The target is an ATP-binding protein from Streptomyces.

Target sequence: MNPLNLPAGALCALIGPPGSGKSTFARTHFKSTEIVSSDFCRALVADDENDQSATGDAFEVLYSIADKRLKRGLLTVIDATNLRGPDRLWLLGRARYWQCPLVAVLFDVLLGIVQAQNAARDRVVPSGVVAEFHALLPTVDQLHDEGWDTVHLASTIIPARDHGLRTVPKGGTR

Starting minibinder: MRRERLSESERRFLKLVARFLRRYIEVDGDEEAAELLEKLEAVLDGSLPPQEFYEALYRFMRRNKAYFYYPYYYEN

Backbone model:
């Protein structure tokens, strides 16, 4: 089953702190050409996903690609934290201009879990930074108030076929 | 003109942007933010097409990258 069933031409923002599983989710559910990743854009402009001096240029590229795809009516998935209000304002403004459906996928993962997942990665974000981002998580109601047409909780999404779940929930699988 | 009546969702978005702009006006006296807020209010009262506001918002955010970009770590 395709639990997201996104409208054609939607802008889909993934919203969550580092370590919440956004990029894995994106690769599982979408084509690589549909995903616009802030980390990848930083790598494109600076050869280093972690070069913070390139963040402005990376987001300029990200927003330019997103704008061009939305103009063409193409599904566009934004893989970035999207936790600062200005980040979402930009996306909302362009989607409103092109009259695209607005979809948010919220990664409302508990802080302790996000910290553990982050610590287990090859590239570890400082735990204080992760907590700072986690504190910015909006509620579903806040996202609806911003004007997102649909808000999905990532925790309730059924993985795509052939993804291969590594976690088997005990006793009550979903 | 691509003028359409405002949806409830679009009205909520405009109210959010207005709060954002008012904060910048209060803190910095930002003239560009004040001008953009005037356009926003004109959309709400029906005297400006929404498309003109969205284009002005786009230009405002591009010119004011320092307000809208933050050095931060991006991971999945």
């Amino acid at each position: 089953m395709n639990p997201l069933n996104l409208p054609a031409g939607a802008l889909c923002a993934l919203i969550g702190p580092p370590g919440s599983g956004k990029s894995t989710f994106a690769r599982t559910h979408f084509k690589s050409t549909e995903i616009v990743s802030s980390d990848f854009c930083r790598a494109l402009v600076a050869d280093d996903e972690n070069d913070q001096s390139a963040t402005g240029d990376a987001f300029e590229v990200l927003y330019s690609i997103a704008d061009k795809r939305l103009k063409r009516g193409l599904l566009t998935v934004i893989d970035a934290t999207n936790l600062r209000g200005p980040d979402r304002l930009w996306l909302l403004g362009r989607a409103r201009y092109w009259q695209c459906p607005l979809v948010a996928v919220l990664f409302d993962v508990l802080l302790g879990i996000v910290q553990a997942q982050n610590a287990a990665r090859d590239r570890v974000v400082p735990s204080g930074v992760v907590a700072e981002f986690h504190a910015l998580l909006p509620t579903v109601d806040q996202l609806h108030d911003e004007g997102w047409d649909t808000v999905h909780l990532a925790s309730t999404i059924i993985p795509a076929r052939d993804h291969g779940l590594r976690t088997v929930p005990k006793g009550g699988t979903r | 003109m691509r003028r359409e009546r405002l949806s409830e969702s679009e009205r909520r978005f405009l109210k959010l942007v207005a709060r954002f702009l008012r904060r910048y006006i209060e803190v910095d006296g930002d003239e560009e933010a004040a001008e953009l807020l005037e356009k926003l209010e004109a959309v709400l009262d029906g005297s400006l097409p929404p498309q003109e506001f969205y284009e002005a918002l786009y230009r405002f955010m591009r010119r004011n990258k320092a307000y809208f970009y933050y050095p931060y770590y991006y991971e999945n």

All structures here were computed rather than measured, and each statement about binding is a prediction drawn from a modelled interface.

## Variant 1: Y72→F

Y72→F was predicted to leave binding about the same. The binder's loop tyrosine had rested against target R84 and F133, whereas phenylalanine only grazed target Q52. Elsewhere, binder E75 gained a salt bridge to target R84 and binder K65 settled against target E60, perhaps offsetting the loss. The starting design remained the running best.

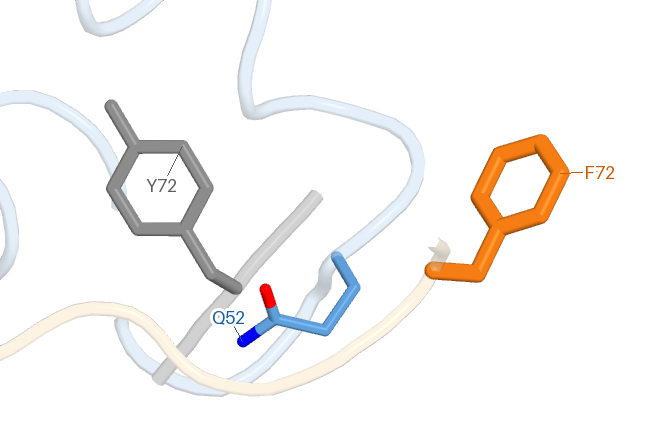
Y72→F near target Q52, with the old binder laid onto the new pose, the old side chain gray, the new one orange and target residues blue. Only one of the repeated predictions is pictured each time, with dashes for its possible hydrogen bonds; a bond that most other predictions lack is treated as absent in the text.

## Variant 2: R12→F + P71→N + E75→K

R12→F + P71→N + E75→K gave a predicted loss and was set aside. In the binder's first helix, R12 had hydrogen-bonded to the backbone of target H144 and lain against D145, while loop residues P71 and E75 had only brushed the target. Phenylalanine cannot supply that hydrogen bond, but the variant could not be placed reliably, and no single change could be blamed.

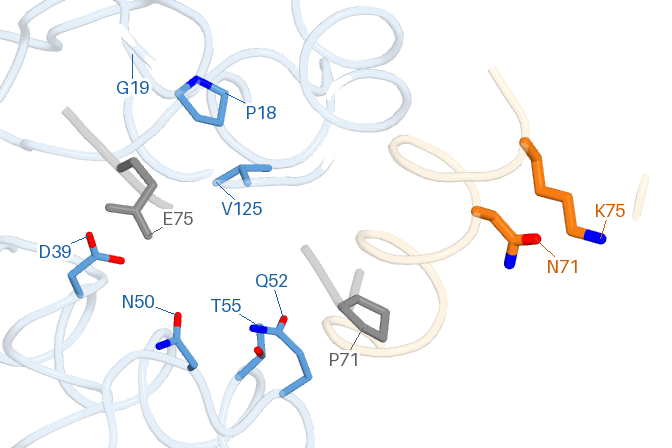
E75→K and P71→N laid onto the earlier pose, near target residues including D39, Q52 and T55.

## Variant 3: R2→A

With R2→A, predicted binding was essentially unchanged. Neither side chain made lasting contact with the target from this spot near the binder's N-terminus, so the arginine appeared dispensable. The change was not kept.

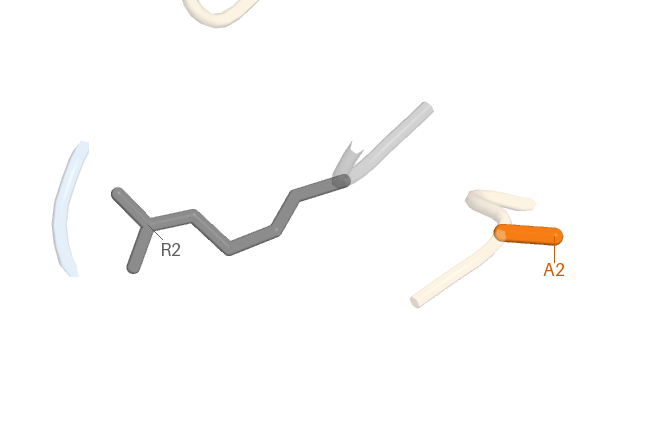
R2→A, with the old binder laid onto the new pose and no target residue close enough to draw.

## Variant 4: F13→K + Y58→D + P71→L

F13→K + Y58→D + P71→L was predicted to destabilize the complex severely and was dropped. Binder F13 had sat against target L89, L92, G93 and R96, and binder Y58, in the third helix, against target W90 and R94. Putting charges in place of both rings plausibly spoiled this largely nonpolar packing. The variant's position was too uncertain to confirm that, and the changes were not separated.

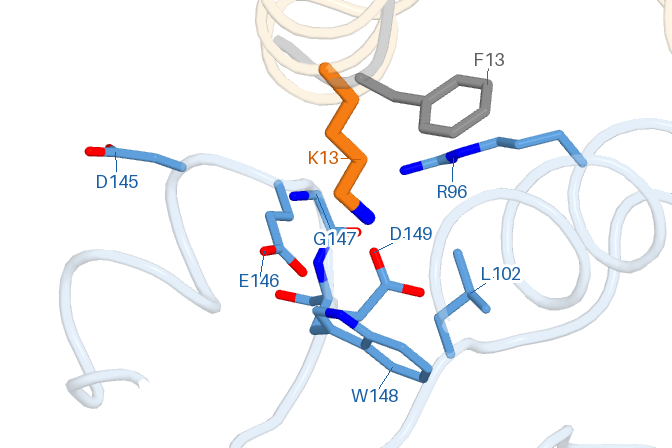
F13→K laid onto the earlier pose, near target residues including R96, D145 and E146.

## Variant 5: F13→L + M61→F + Y74→F

F13→L + M61→F + Y74→F was expected to be a weaker binder, so the running best stood. Binder M61 had lain against target L89 and W90, while binder Y74 had no consistent partner. Leucine at 13 kept the nonpolar character but may have covered the target helix less fully than a ring. Without a trustworthy model of the complex, the cause stayed open.

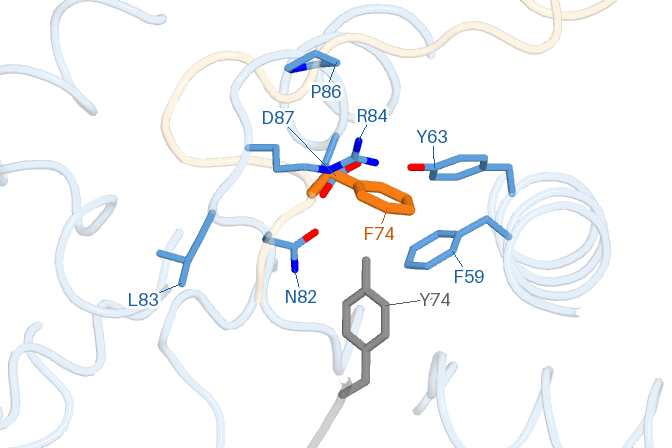
Y74→F laid onto the earlier pose, near target residues including F59, Y63 and R84.

## Variant 6: V17→A + F68→Y + P71→L

V17→A + F68→Y + P71→L made little difference to predicted binding and was not carried forward. Alanine at binder 17 skimmed target L89 as valine had, but Y68 lost the contact with target P86 and L71 lost a faint one with T55. The binder shifted, giving up its K65 salt bridge to target E60 and its Y69 contact with target G56. The contacts did not explain why these losses were tolerated.

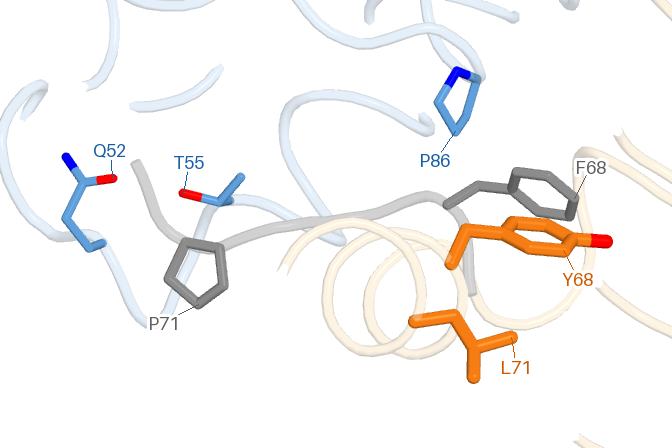
F68→Y and P71→L with target Q52, T55 and P86.

## Variant 7: L57→K

L57→K was predicted to diminish binding sharply and was discarded. The leucine, in the binder's third helix, had made only glancing contact with target G93, and the variant found no dependable placement. Lysine may have buried a charge near the target's nonpolar surface or disturbed the binder's own helix packing. Sparse contact was evidently no guarantee that a position could be changed freely.

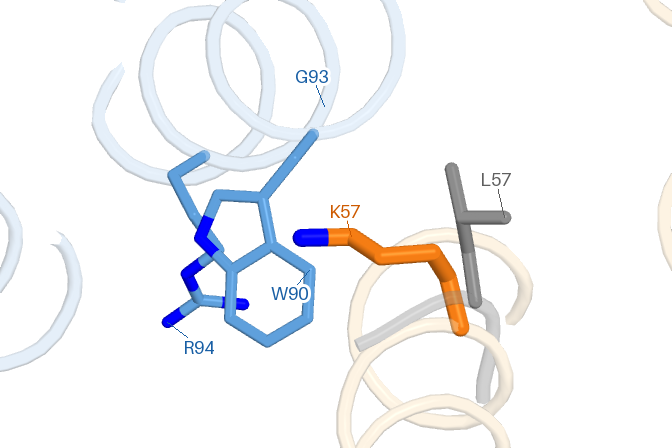
L57→K laid onto the earlier pose, with target W90, G93 and R94.

## Variant 8: F13→Y

F13→Y produced a large predicted gain. Tyrosine kept the binder's contacts with target L89, L92, G93 and R96 and added hydrogen bonding to the backbone of L89 and G93. Glycine leaves a helix backbone exposed, which probably let the hydroxyl reach it while the ring stayed in place. This variant became the running best.

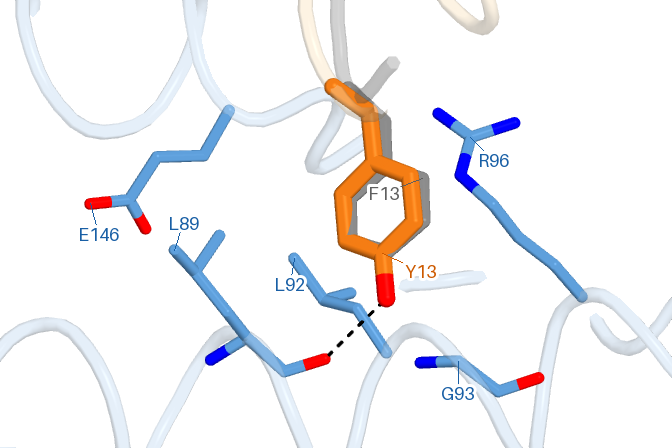
F13→Y with target L89, L92, G93, R96 and E146.

## Variant 9: Y58→H

Y58→H was predicted to bind worse than the running best. Binder Y58 now lay against target D67 and R94, and histidine kept those contacts while adding a hydrogen bond to R94. The smaller, more polar ring presumably filled the site less well, at a cost the new bond did not repay. Tyrosine stayed.

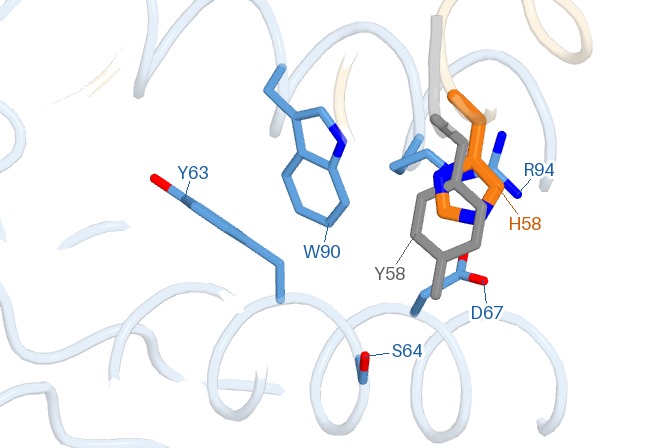
Y58→H with target Y63, S64, D67, W90 and R94.

## Variant 10: Y74→E

For Y74→E, the prediction was neither a gain nor a loss. The binder's tyrosine had just brushed target Q52. Glutamate lay against target F59 and T81, hydrogen-bonded to T81, and bonded through its backbone to R42 and Q52. Binder Y73 also reached target V129, and binder E75 met target V125 and formed a salt bridge with R123. Ordering a flexible tail may have cost as much as these contacts returned, and the change was not kept.

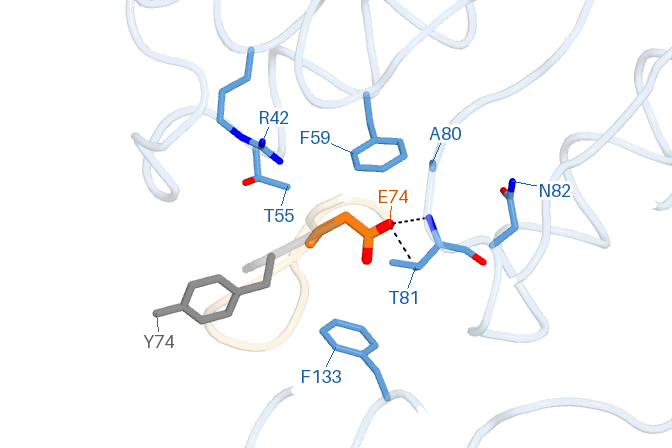
Y74→E among target residues including R42, F59 and T81.

## Variant 11: F20→L + L57→F + Y58→H

F20→L + L57→F + Y58→H led to a large predicted loss and was dropped. Binder F20 had covered target G85, P86 and L89, but leucine reached only P86. At binder 57, contact with target W90 gave way to a light touch on L89, while H58 met target W90 and R94 and hydrogen-bonded to the latter. Y58→H had already been unfavorable alone, and thinner packing at 20 and 57 may have deepened the loss.

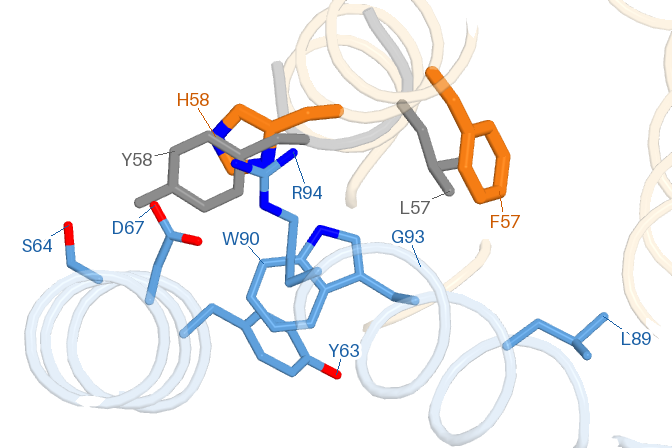
Y58→H and L57→F near target residues including L89, W90 and R94.

## Variant 12: L16→F + Q51→R + E55→Q

L16→F + Q51→R + E55→Q was predicted to boost binding greatly. Binder F16 retained leucine's contacts with target L89 and E146 and extended to G85. Binder R51 still lay against target Y97 and bonded to its backbone, and now hydrogen-bonded to its side chain too. Binder Q55 traded a salt bridge with target R94 for packing against Y97.

Elsewhere, binder S9 gained contacts with target R96, G147 and D149, while binder F20, Y54 and Y58 lost touch with target P86, G93 and D67, respectively. Fuller coverage around L89 and Y97 may explain the result, though no change was tested alone. All three were carried into the new running best.

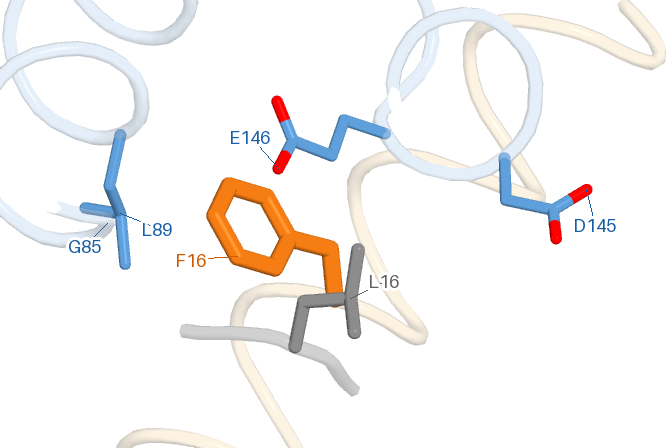
L16→F with target G85, L89, D145 and E146.

## Variant 13: M61→F

M61→F was predicted to bind about as well as the running best. Binder M61 had rested on target W90, and phenylalanine reached L89 as well, but binder L57 lost its own contact with L89. One nonpolar contact seemed simply to replace another, and methionine was retained.

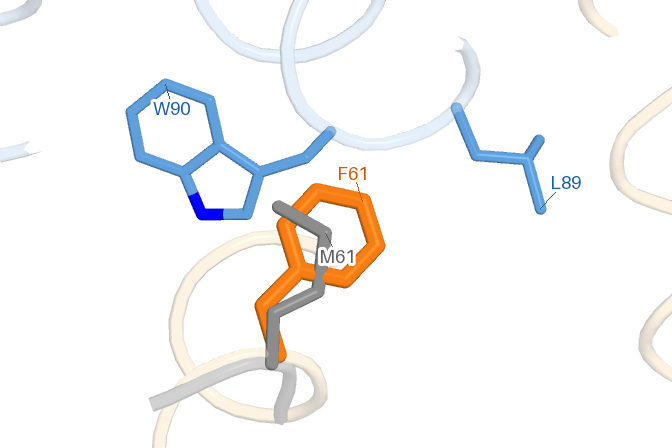
M61→F with target L89 and W90.

## Variant 14: E26→R + Y58→H + M61→F

E26→R + Y58→H + M61→F was predicted to destabilize the complex and was not adopted. Binder 26 stayed clear of the target with either charge. H58 kept contact with target R94 but lost W90, and F61 again took over L89 from binder L57, while binder P71 left target T55. Histidine was the likeliest cause, given its earlier predicted loss and the neutrality of M61→F alone.

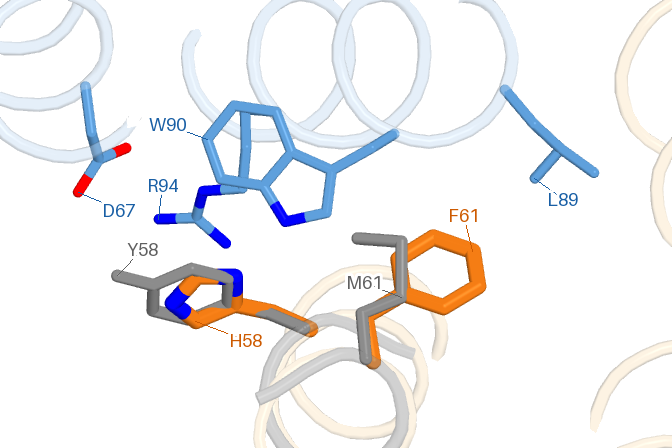
Y58→H and M61→F with target D67, L89, W90 and R94.

## Variant 15: F20→L

F20→L was expected to be a much weaker binder. Leucine kept the contact with target L89 and even touched P86, but the binder shifted. Its F16, L57 and Y70 lost target G85, L89 and G56, respectively, although its R12 gained a hydrogen bond to the backbone of target H144. The phenylalanine ring probably helped seat the neighboring side chains, and it was kept.

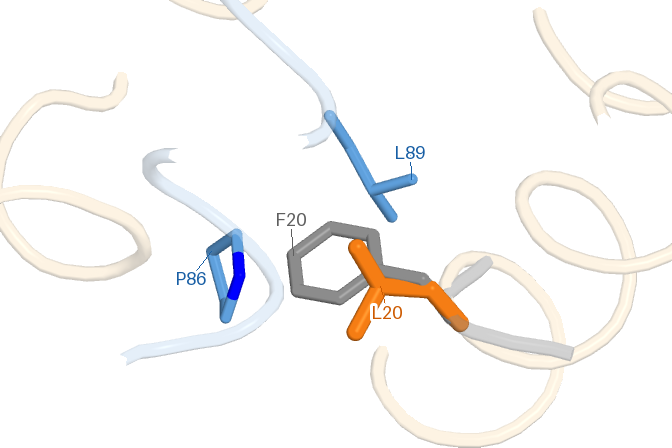
F20→L with target P86 and L89.

## Variant 16: Y24→M + M61→F + Y69→E

Y24→M + M61→F + Y69→E was predicted to diminish binding and was set aside. Binder 24 had no regular target partner before or after, and F61 repeated its exchange with L57. Binder Y69, in the fourth helix, had lain against target E60 and Y63, whereas glutamate made only a backbone hydrogen bond to R84. Binder Y67 and Y70 also lost target R84 and G56, respectively. Replacing a ring with an acid near E60 was a plausible cause, though it was not isolated.

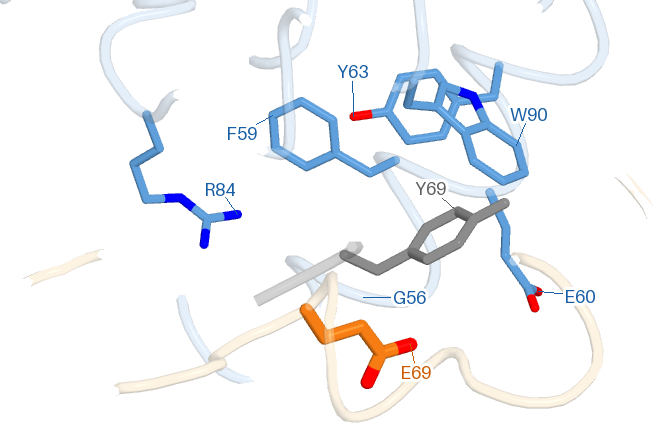
Y69→E near target residues including E60, Y63 and R84.

## The final design

The best design overall was variant 12, carrying F13→Y + L16→F + Q51→R + E55→Q. It was predicted to bind far better than the start, with a confidently modelled interface.

Final sequence: MRRERLSESERRYLKFVARFLRRYIEVDGDEEAAELLEKLEAVLDGSLPPREFYQALYRFMRRNKAYFYYPYYYEN

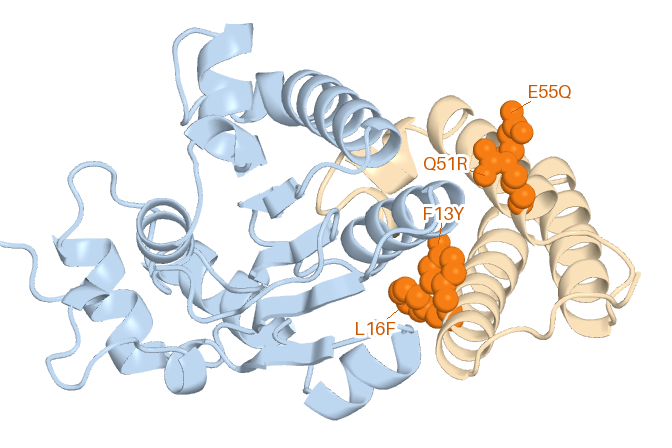
The final complex, with the target pale blue, the binder pale orange and side chains that differ from the start as orange spheres.

## What the target wants

The predictions favored broad nonpolar coverage of the target helix running from G85 to Y97. At binder 13 they favored tyrosine, which combined ring packing with hydrogen bonds to the backbone of target L89 and G93. Phenylalanine at binder 20, leucine at 57 and tyrosine at 58 were each preferred to the replacement tested alone, while 61 accepted methionine or phenylalanine against target W90.

Binder F16, R51 and Q55 were favored as a set, placing a ring by target G85 and L89 and long polar side chains along Y97. Around this core, binder S9 hydrogen-bonded to target R96 and D149, binder K65 paired with target E60, and binder Y69 lay against target E60 and Y63, though none was tested singly.

The predictions argued against lysine at binder 57 and smaller side chains at 20 or 58, and less directly against charges at 13, 58 or 69. Changes at binder 2, 72 and 74 brought no predicted gain, even when they added contacts.